Mutational analysis of an antibody Fv against a DUF1878 protein

The target is a DUF1878 domain-containing protein from Bacillaceae.

Target sequence (residues unprefixed): MDSRQILDRIQLLEYHMRLLAEAVDKTEYELNKLLVKSNITEREAAEFFALCERMNKVMEEQKAEGFLHFHPLFQEFVSLLPSKLDSREVVTACLRQKVFVPLMTEFNKYL

Starting Fv (heavy chain H:, light chain L:, each numbered sequentially): VH: QVQLQQSGAELVRPGTSVKISCKASGYGVDVESIGWVKQRPGHGLEWIGDIDLEDGQTNYNEKFKGKATLTADTSSSTAYMQLSSLTSEDSAVYFCATFDDVLDYWGQGTTLTVSS VL: DIQMTQSSSSFSVSLGDRTTITCKASEDVYGYVAWFQQKPGNAPRLLISGASTLETGVPSRFSGSGSGKDYTLSITSLQTEDVATYYCQQDYKLPLTFGGGTKLEIK

Predicted complex (target, then binder):
Amino acid sequence: MDSRQILDRIQLLEYHMRLLAEAVDKTEYELNKLLVKSNITEREAAEFFALCERMNKVMEEQKAEGFLHFHPLFQEFVSLLPSKLDSREVVTACLRQKVFVPLMTEFNKYL
Amino acid sequence: QVQLQQSGAELVRPGTSVKISCKASGYGVDVESIGWVKQRPGHGLEWIGDIDLEDGQTNYNEKFKGKATLTADTSSSTAYMQLSSLTSEDSAVYFCATFDDVLDYWGQGTTLTVSS
Amino acid sequence: DIQMTQSSSSFSVSLGDRTTITCKASEDVYGYVAWFQQKPGNAPRLLISGASTLETGVPSRFSGSGSGKDYTLSITSLQTEDVATYYCQQDYKLPLTFGGGTKLEIK
Repeated sequence: MDSRQILDRIQLLEYHMRLLAEAVDKTEYELNKLLVKSNITEREAAEFFALCERMNKVMEEQKAEGFLHFHPLFQEFVSLLPSKLDSREVVTACLRQKVFVPLMTEFNKYL
Repeated sequence: QVQLQQSGAELVRPGTSVKISCKASGYGVDVESIGWVKQRPGHGLEWIGDIDLEDGQTNYNEKFKGKATLTADTSSSTAYMQLSSLTSEDSAVYFCATFDDVLDYWGQGTTLTVSS
Repeated sequence: DIQMTQSSSSFSVSLGDRTTITCKASEDVYGYVAWFQQKPGNAPRLLISGASTLETGVPSRFSGSGSGKDYTLSITSLQTEDVATYYCQQDYKLPLTFGGGTKLEIK
């Protein structure tokens, strides 16, 4: 494959990526869109999901103990959130994409 | 504006039960939960528990488990508190209040007197 | 349970003076403190929620502050209608708990 053929393939992939991005933009996958826009690596995304899983478990334990408010838990979440991600954008995106809904519903109260 | 109307004063004998009502009313108001508070002279205010008016879920102060039973009638927006096995320690004023993370609008109070 | 302590059971205060009522929680309640006013024969009235949020219809001479375990209710320019008992209450964790109350009296 010569240099012209490689360039043509790159241009085709760029075109197809634009078409796919346009289609994805019309979906409600707002968290995925935020992760892409913020240049989040797969490792950083895994750490973020693990953080949300931990925070949700802690929140459910605290609900069982009688806690009514989770502002300290939200402050911890913000402190551990990757600097590339804004807490308000993350909470909004998760709710729109319907992931971590119980957790993000509570965190939304503290924005 | 929310208004809470409680049932009237009660004079009862030890060992009996009583049921106090708290009816919520008001234009454009959706009362989510009702909390109950006991007040005796010299003992201040004690939270008894709360009840969600839609699904009937309750939270109780451990001190009042077995003494107080909270129920609700969603169709009439009325909460009820039954106090059982009454003693002189149960003589108090009992308030209901709206509860949405804070005790906001209060009923007028129901005086309970338990005497032999 | 979280204990709420109001160290003073009563104050005698002159009209027009500024006064403060203090409340200490046995553990951090993160600003989830309410203040109530109660006059004899009446139900409590909510004055302050969230440590510092003044409720609708409450005179601006009332204010609340505090963080952690230590909270205060302030009344600037005391009026005759402010003679009452004042309670703090935490709504951070069940069971909800109240302070013992502080009665304001006029000198």

None of these binders has been made or assayed, and all structures and binding effects are predictions.

1. The mutation H:D101->Y, in CDR-H3, leaves predicted binding about unchanged. The aspartate rests against target H69, and the tyrosine keeps that contact while also reaching L68 in the same target loop. The added nonpolar contact brings no evident benefit, and the starting design remains the parent.

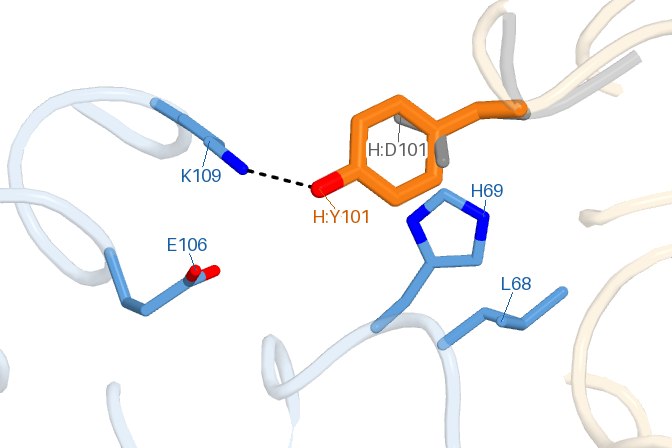
Close-up of H:D101->Y, with the old side chain in gray, the new one in orange, and target L68, H69, E106 and K109 in blue. Each close-up shows one of several predicted models, with close polar atoms joined by dashes; only those that persist from model to model count as bonds in the text.

2. Computed binding goes down with L:L94->T, in CDR-L3. The leucine lies against target G66 and L68, and its backbone forms a hydrogen bond with the backbone of G66. The mutant cannot be placed reliably, so its contacts are unknown, but a shorter, more polar side chain plausibly covers this nonpolar patch less well. Leucine is retained.

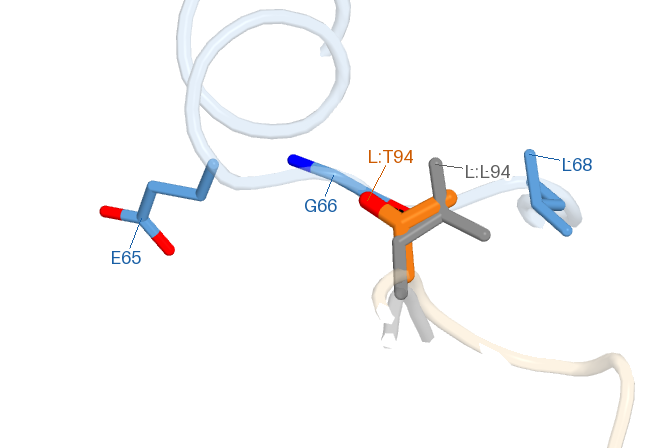
L:L94->T is shown with target E65, G66 and L68.

3. In CDR-L1, L:Y30->W is predicted to be advantageous. The tyrosine touches only target P72, whereas the tryptophan extends across H71, P72 and Q75. The larger indole ring probably buries more of this helical surface, and proline is a common partner for an aromatic face. This mutant becomes the parent.

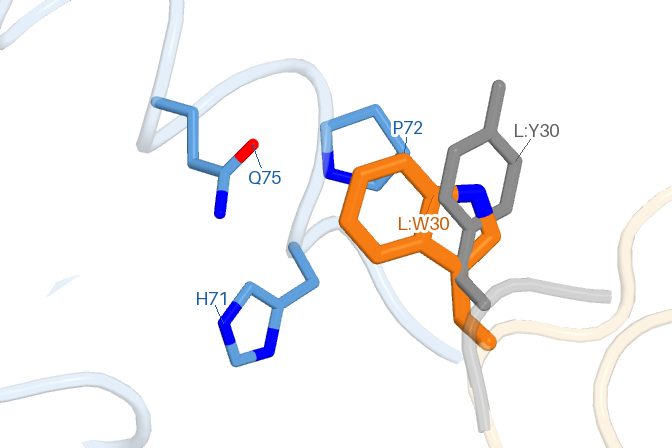
L:Y30->W is shown beside target H71, P72 and Q75.

4. Predicted binding is sharply reduced by L:Y92->H, in CDR-L3. In the parent, the tyrosine sits against target F67 and H69 while its main chain hydrogen-bonds to that of L68. No dependable pose emerges for the mutant. The smaller, more polar imidazole may be a poor substitute among these target rings, and the mutation is dropped.

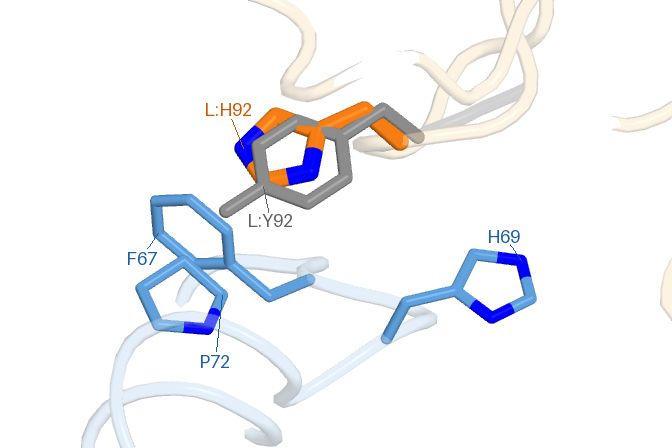
The site of L:Y92->H is drawn with target F67, H69 and P72.

5. L:L94->I is predicted to be damaging. Like leucine, isoleucine makes the backbone hydrogen bond to target G66 and touches G66 and L68, so the contacts do not explain the decline. It shares with threonine a branch at the beta carbon, which suggests that shape matters here apart from polarity. The parent is kept.

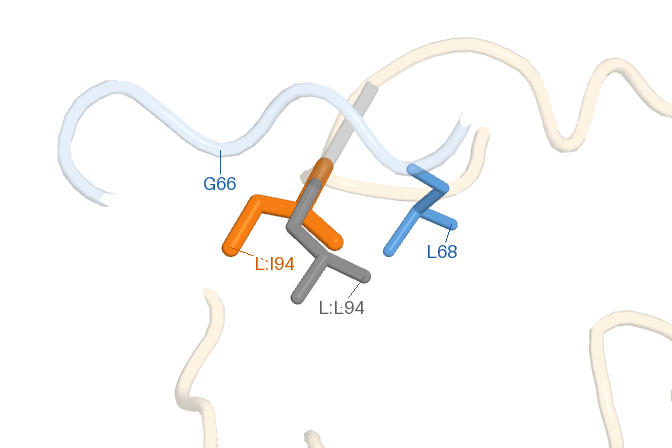
L:L94->I appears with target G66 and L68.

6. With L:L94->V, computed binding also falls. Valine preserves the backbone bond to target G66 and the contacts with G66 and L68, again leaving no missing partner to account for the result. Threonine, isoleucine and valine are all beta-branched, so leucine may fit better because its bulk lies farther from the backbone. L:L94 stays.

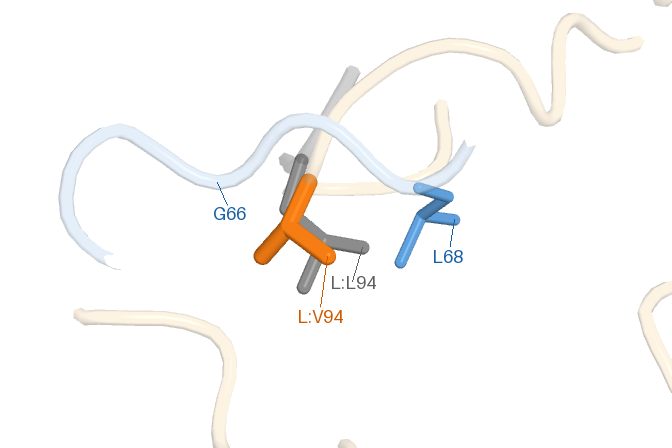
L:L94->V appears with target G66 and L68.

7. Predicted binding is improved by L:D91->G, in CDR-L3. The hydrogen bond from this position to target H69 uses the binder's backbone and survives removal of the side chain. Elsewhere, L:Y32 gains a contact with target H71. Glycine may relieve crowding or remove a poorly satisfied charge, letting the light-chain loops settle against the target. The new parent carries L:W30 and L:G91.

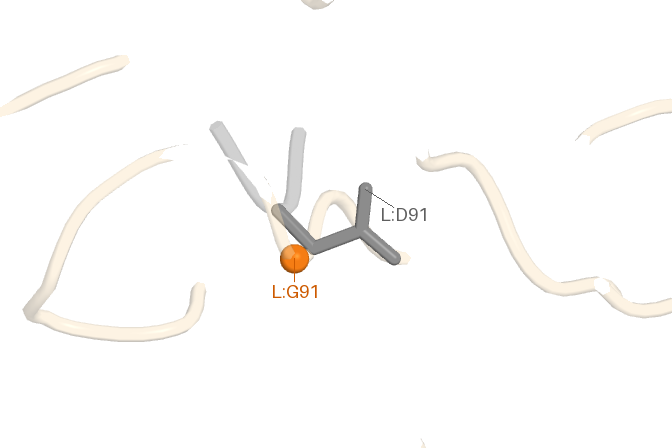
Close-up of L:D91->G, with no target residue near enough to be drawn.

8. On this parent, L:Y92->H lowers computed binding steeply. The histidine retains the contact with target F67 and the main-chain bond to L68, but loses the tyrosine's contact with H69. Because the backbone pairing persists, the side chain is the likely cause, being both smaller and more polar than tyrosine. The mutation is not carried forward.

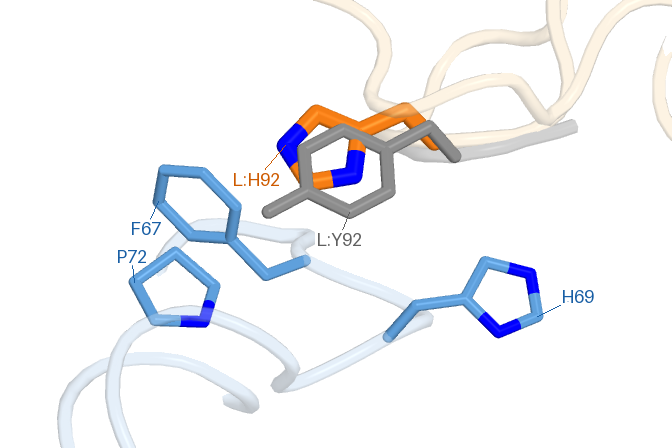
L:Y92->H is shown among target F67, H69 and P72.

9. The mutant L:Y92->I has reduced predicted binding. Isoleucine still meets target F67 and pairs with the L68 backbone, but it no longer touches H69, and a hydrogen bond that L:Y32 makes to target H71 in the parent disappears. The penalty is milder than for histidine, perhaps because a nonpolar side chain still suits F67. The parent stands.

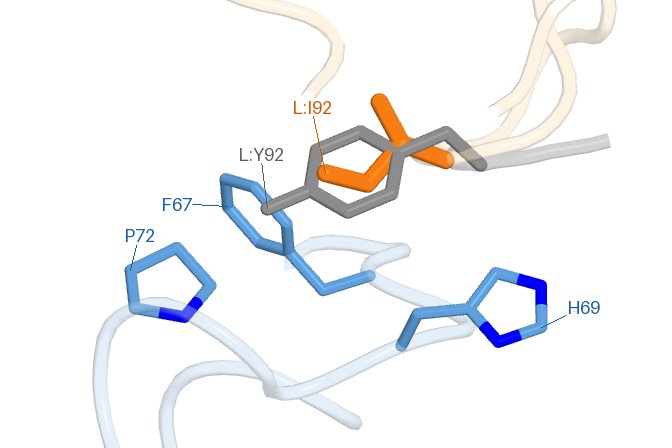
Target F67, H69 and P72 are drawn around L:Y92->I.

10. L:Y92->R is predicted to be severely damaging. The modelled complex is too uncertain to show what becomes of the tyrosine's interactions with target F67, L68 and H69. A flexible, positively charged side chain is presumably ill suited to a site that accommodates a rigid, neutral ring. Tyrosine is retained.

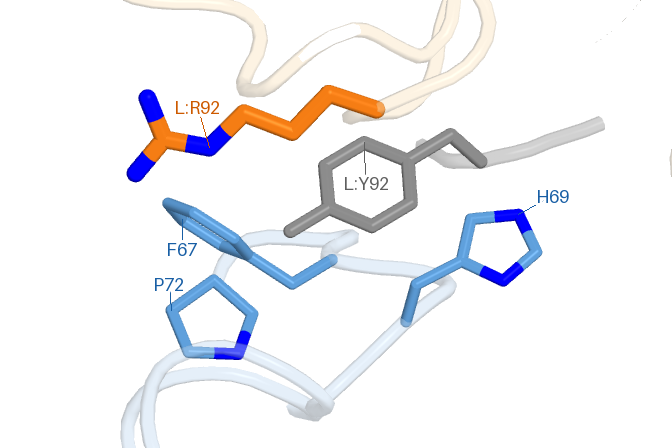
Close-up of L:Y92->R with target F67, H69 and P72.

11. Computed binding drops markedly with the reversion L:W30->Y. Tyrosine contacts target H71 and P72 but falls short of Q75, and the hydrogen bond between L:Y32 and H71 is lost. Together with mutant 3, this suggests that the indole matters for its reach along the helix, and it may also help position the rest of CDR-L1. L:W30 remains in the parent.

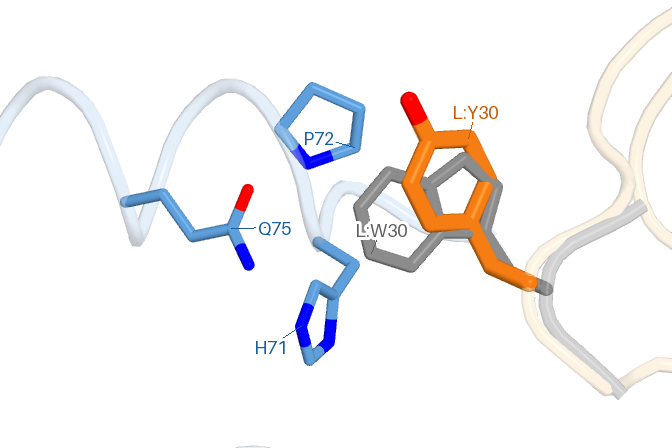
L:W30->Y is shown with target H71, P72 and Q75.

12. Predicted binding is reduced by L:Y92->W. Tryptophan keeps the contacts with target F67 and H69 and the backbone bond to L68, and additionally reaches P72. However, L:Y32 loses both its hydrogen bond and its packing with target H71. The larger ring seems to gain surface at its neighbor's expense, and the mutation is discarded.

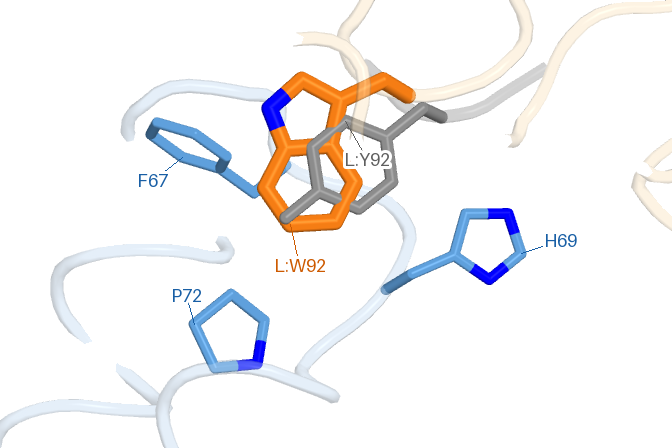
L:Y92->W appears alongside target F67, H69 and P72.

13. H:D101->E is predicted to be tolerated, with no clear gain. In this parent the aspartate only grazes target H69, whereas the longer glutamate forms a salt bridge with K109 on a target helix. The costs of desolvating the charges and ordering flexible side chains may cancel their attraction. The parent keeps H:D101.

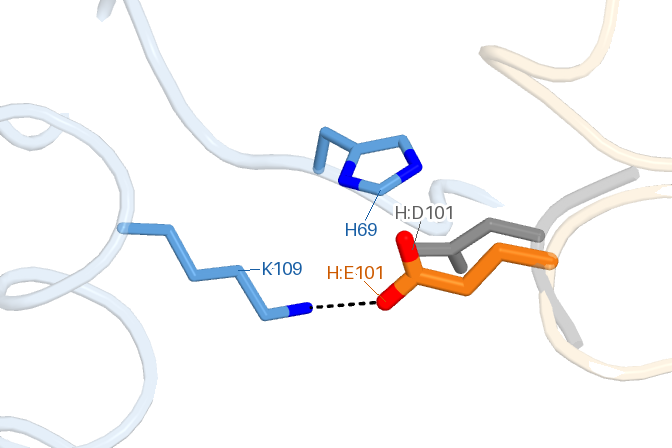
H:D101->E is drawn with target H69 and K109.

14. With L:K93->N, in CDR-L3, computed binding goes down sharply. The lysine lies along target G66 and F67; asparagine still touches F67 and adds a hydrogen bond to its backbone, but leaves G66. Lysine's long hydrocarbon segment probably supplies nonpolar surface that a short amide lacks, and the new bond evidently does not compensate. Lysine is kept.

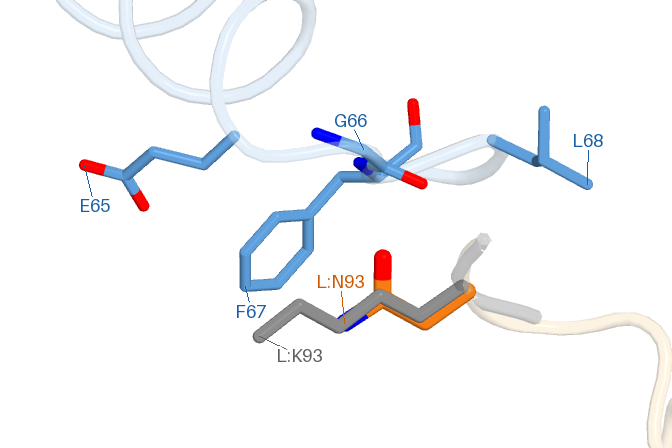
Close-up of L:K93->N with target E65, G66, F67 and L68.

15. Computed binding goes up with L:Y32->D, in CDR-L1. The tyrosine contacts target H69 and H71 but hydrogen-bonds only to H71, while the aspartate touches and hydrogen-bonds to each histidine. In addition, L:Y92 now meets H71, and H:D101 forms a salt bridge with target K109. A compact polar group appears to suit the imidazoles and may let neighboring residues approach more closely. This mutant is adopted as the parent.

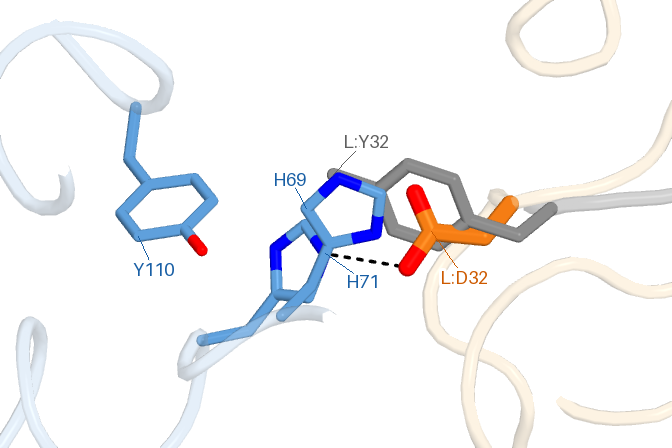
L:Y32->D is shown with target H69, H71 and Y110.

16. Predicted binding is essentially unchanged by L:K93->L. In this parent the lysine contacts only target F67, and leucine touches G66 as well. The positive charge therefore seems dispensable, and the contrast with asparagine supports a need for aliphatic surface next to F67. With no advantage from leucine, the parent retains L:K93.

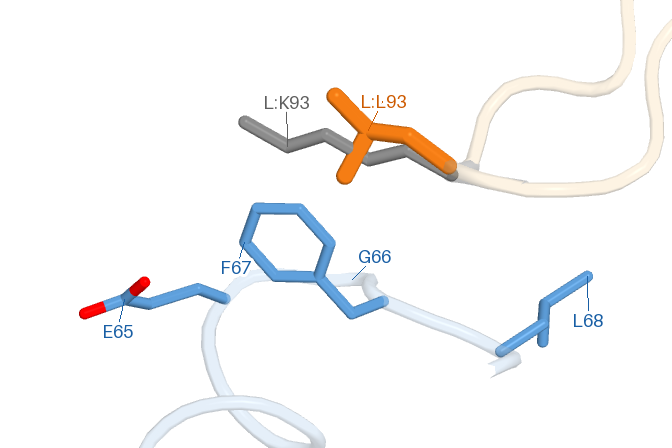
Target E65, G66, F67 and L68 are drawn around L:K93->L.

17. L:W30->T is predicted to be strongly damaging. Threonine stays in touch with target H71 and P72 but misses Q75, and neither L:D32 nor L:Y92 remains packed against H71. As with tyrosine, a smaller side chain gives up Q75 and disturbs other contacts at H71, suggesting that the indole supports this whole part of the interface. Tryptophan stays.

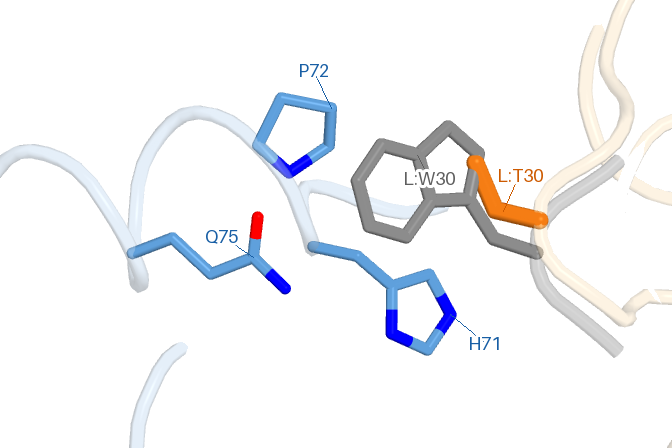
L:W30->T appears beside target H71, P72 and Q75.

18. The mutation L:D32->N is predicted to be tolerated, with little net change. Asparagine keeps the contact and hydrogen bond with target H69 but loses those with H71. The L:G91 backbone bond to H69 and the L:Y92 contact with H71 also disappear, so the contacts do not account for the neutral result. Small size and polarity may matter more here than negative charge. The parent keeps L:D32.

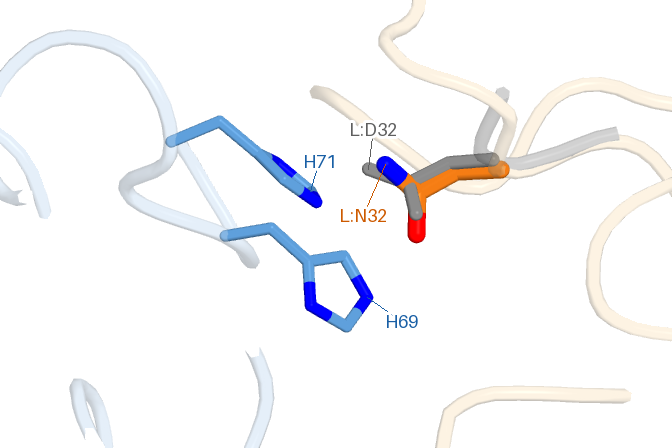
Close-up of L:D32->N with target H69 and H71.

The best design is mutant 15, which combines L:Y30->W, L:D91->G and L:Y32->D. Its predicted binding is greatly improved over that of the starting Fv, and its interface is modelled with confidence.

Final Fv: VH: QVQLQQSGAELVRPGTSVKISCKASGYGVDVESIGWVKQRPGHGLEWIGDIDLEDGQTNYNEKFKGKATLTADTSSSTAYMQLSSLTSEDSAVYFCATFDDVLDYWGQGTTLTVSS VL: DIQMTQSSSSFSVSLGDRTTITCKASEDVWGDVAWFQQKPGNAPRLLISGASTLETGVPSRFSGSGSGKDYTLSITSLQTEDVATYYCQQGYKLPLTFGGGTKLEIK

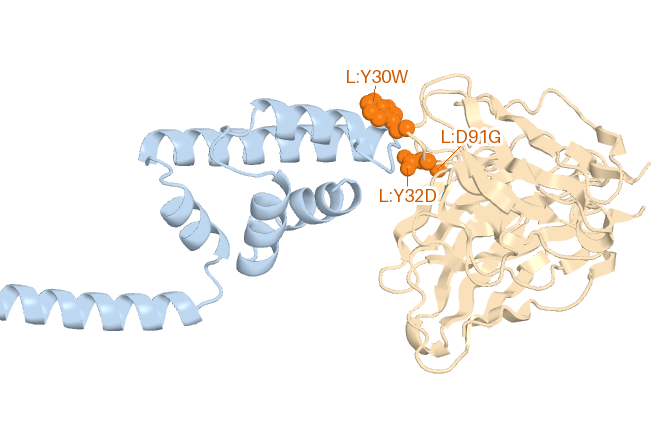
The whole final complex, with the target in pale blue, the binder in pale orange, and side chains that differ from the start as orange spheres.

The predictions favor a binder whose light chain carries most of the interface, with CDR-L3 following the target loop from G66 to H69 and CDR-L1 covering H69 and the helical residues H71, P72 and Q75. In CDR-L1, they favor the broad ring of L:W30, where tyrosine and threonine are both costly. They also favor a small polar residue facing the target histidines, with L:D32 and L:N32 performing about equally.

CDR-L3 is anchored by hydrogen bonds from its backbone: L:G91 to target H69, L:Y92 to L68, and L:L94 to G66. Keeping these bonds is not sufficient, because the side chains also have to fit. L:G91 is preferred to aspartate, and L:Y92, set against F67, H69 and H71, outperforms every replacement tried. L:K93 appears to need aliphatic length beside F67, which leucine also provides, and L:L94 is the preferred cover for G66 and L68. The heavy chain is more permissive: H:D101 pairs with target K109 in the final model, but tyrosine and glutamate make little difference on earlier parents.

The predictions argue most strongly against shrinking L:W30, replacing L:Y92 with histidine or arginine, and exchanging L:K93 for asparagine. They also disfavor isoleucine or tryptophan in place of L:Y92 and beta-branched residues in place of L:L94. Overall, they favor well-fitted aromatic and aliphatic side chains along the target loop and helix, with a compact polar partner for H69 and H71.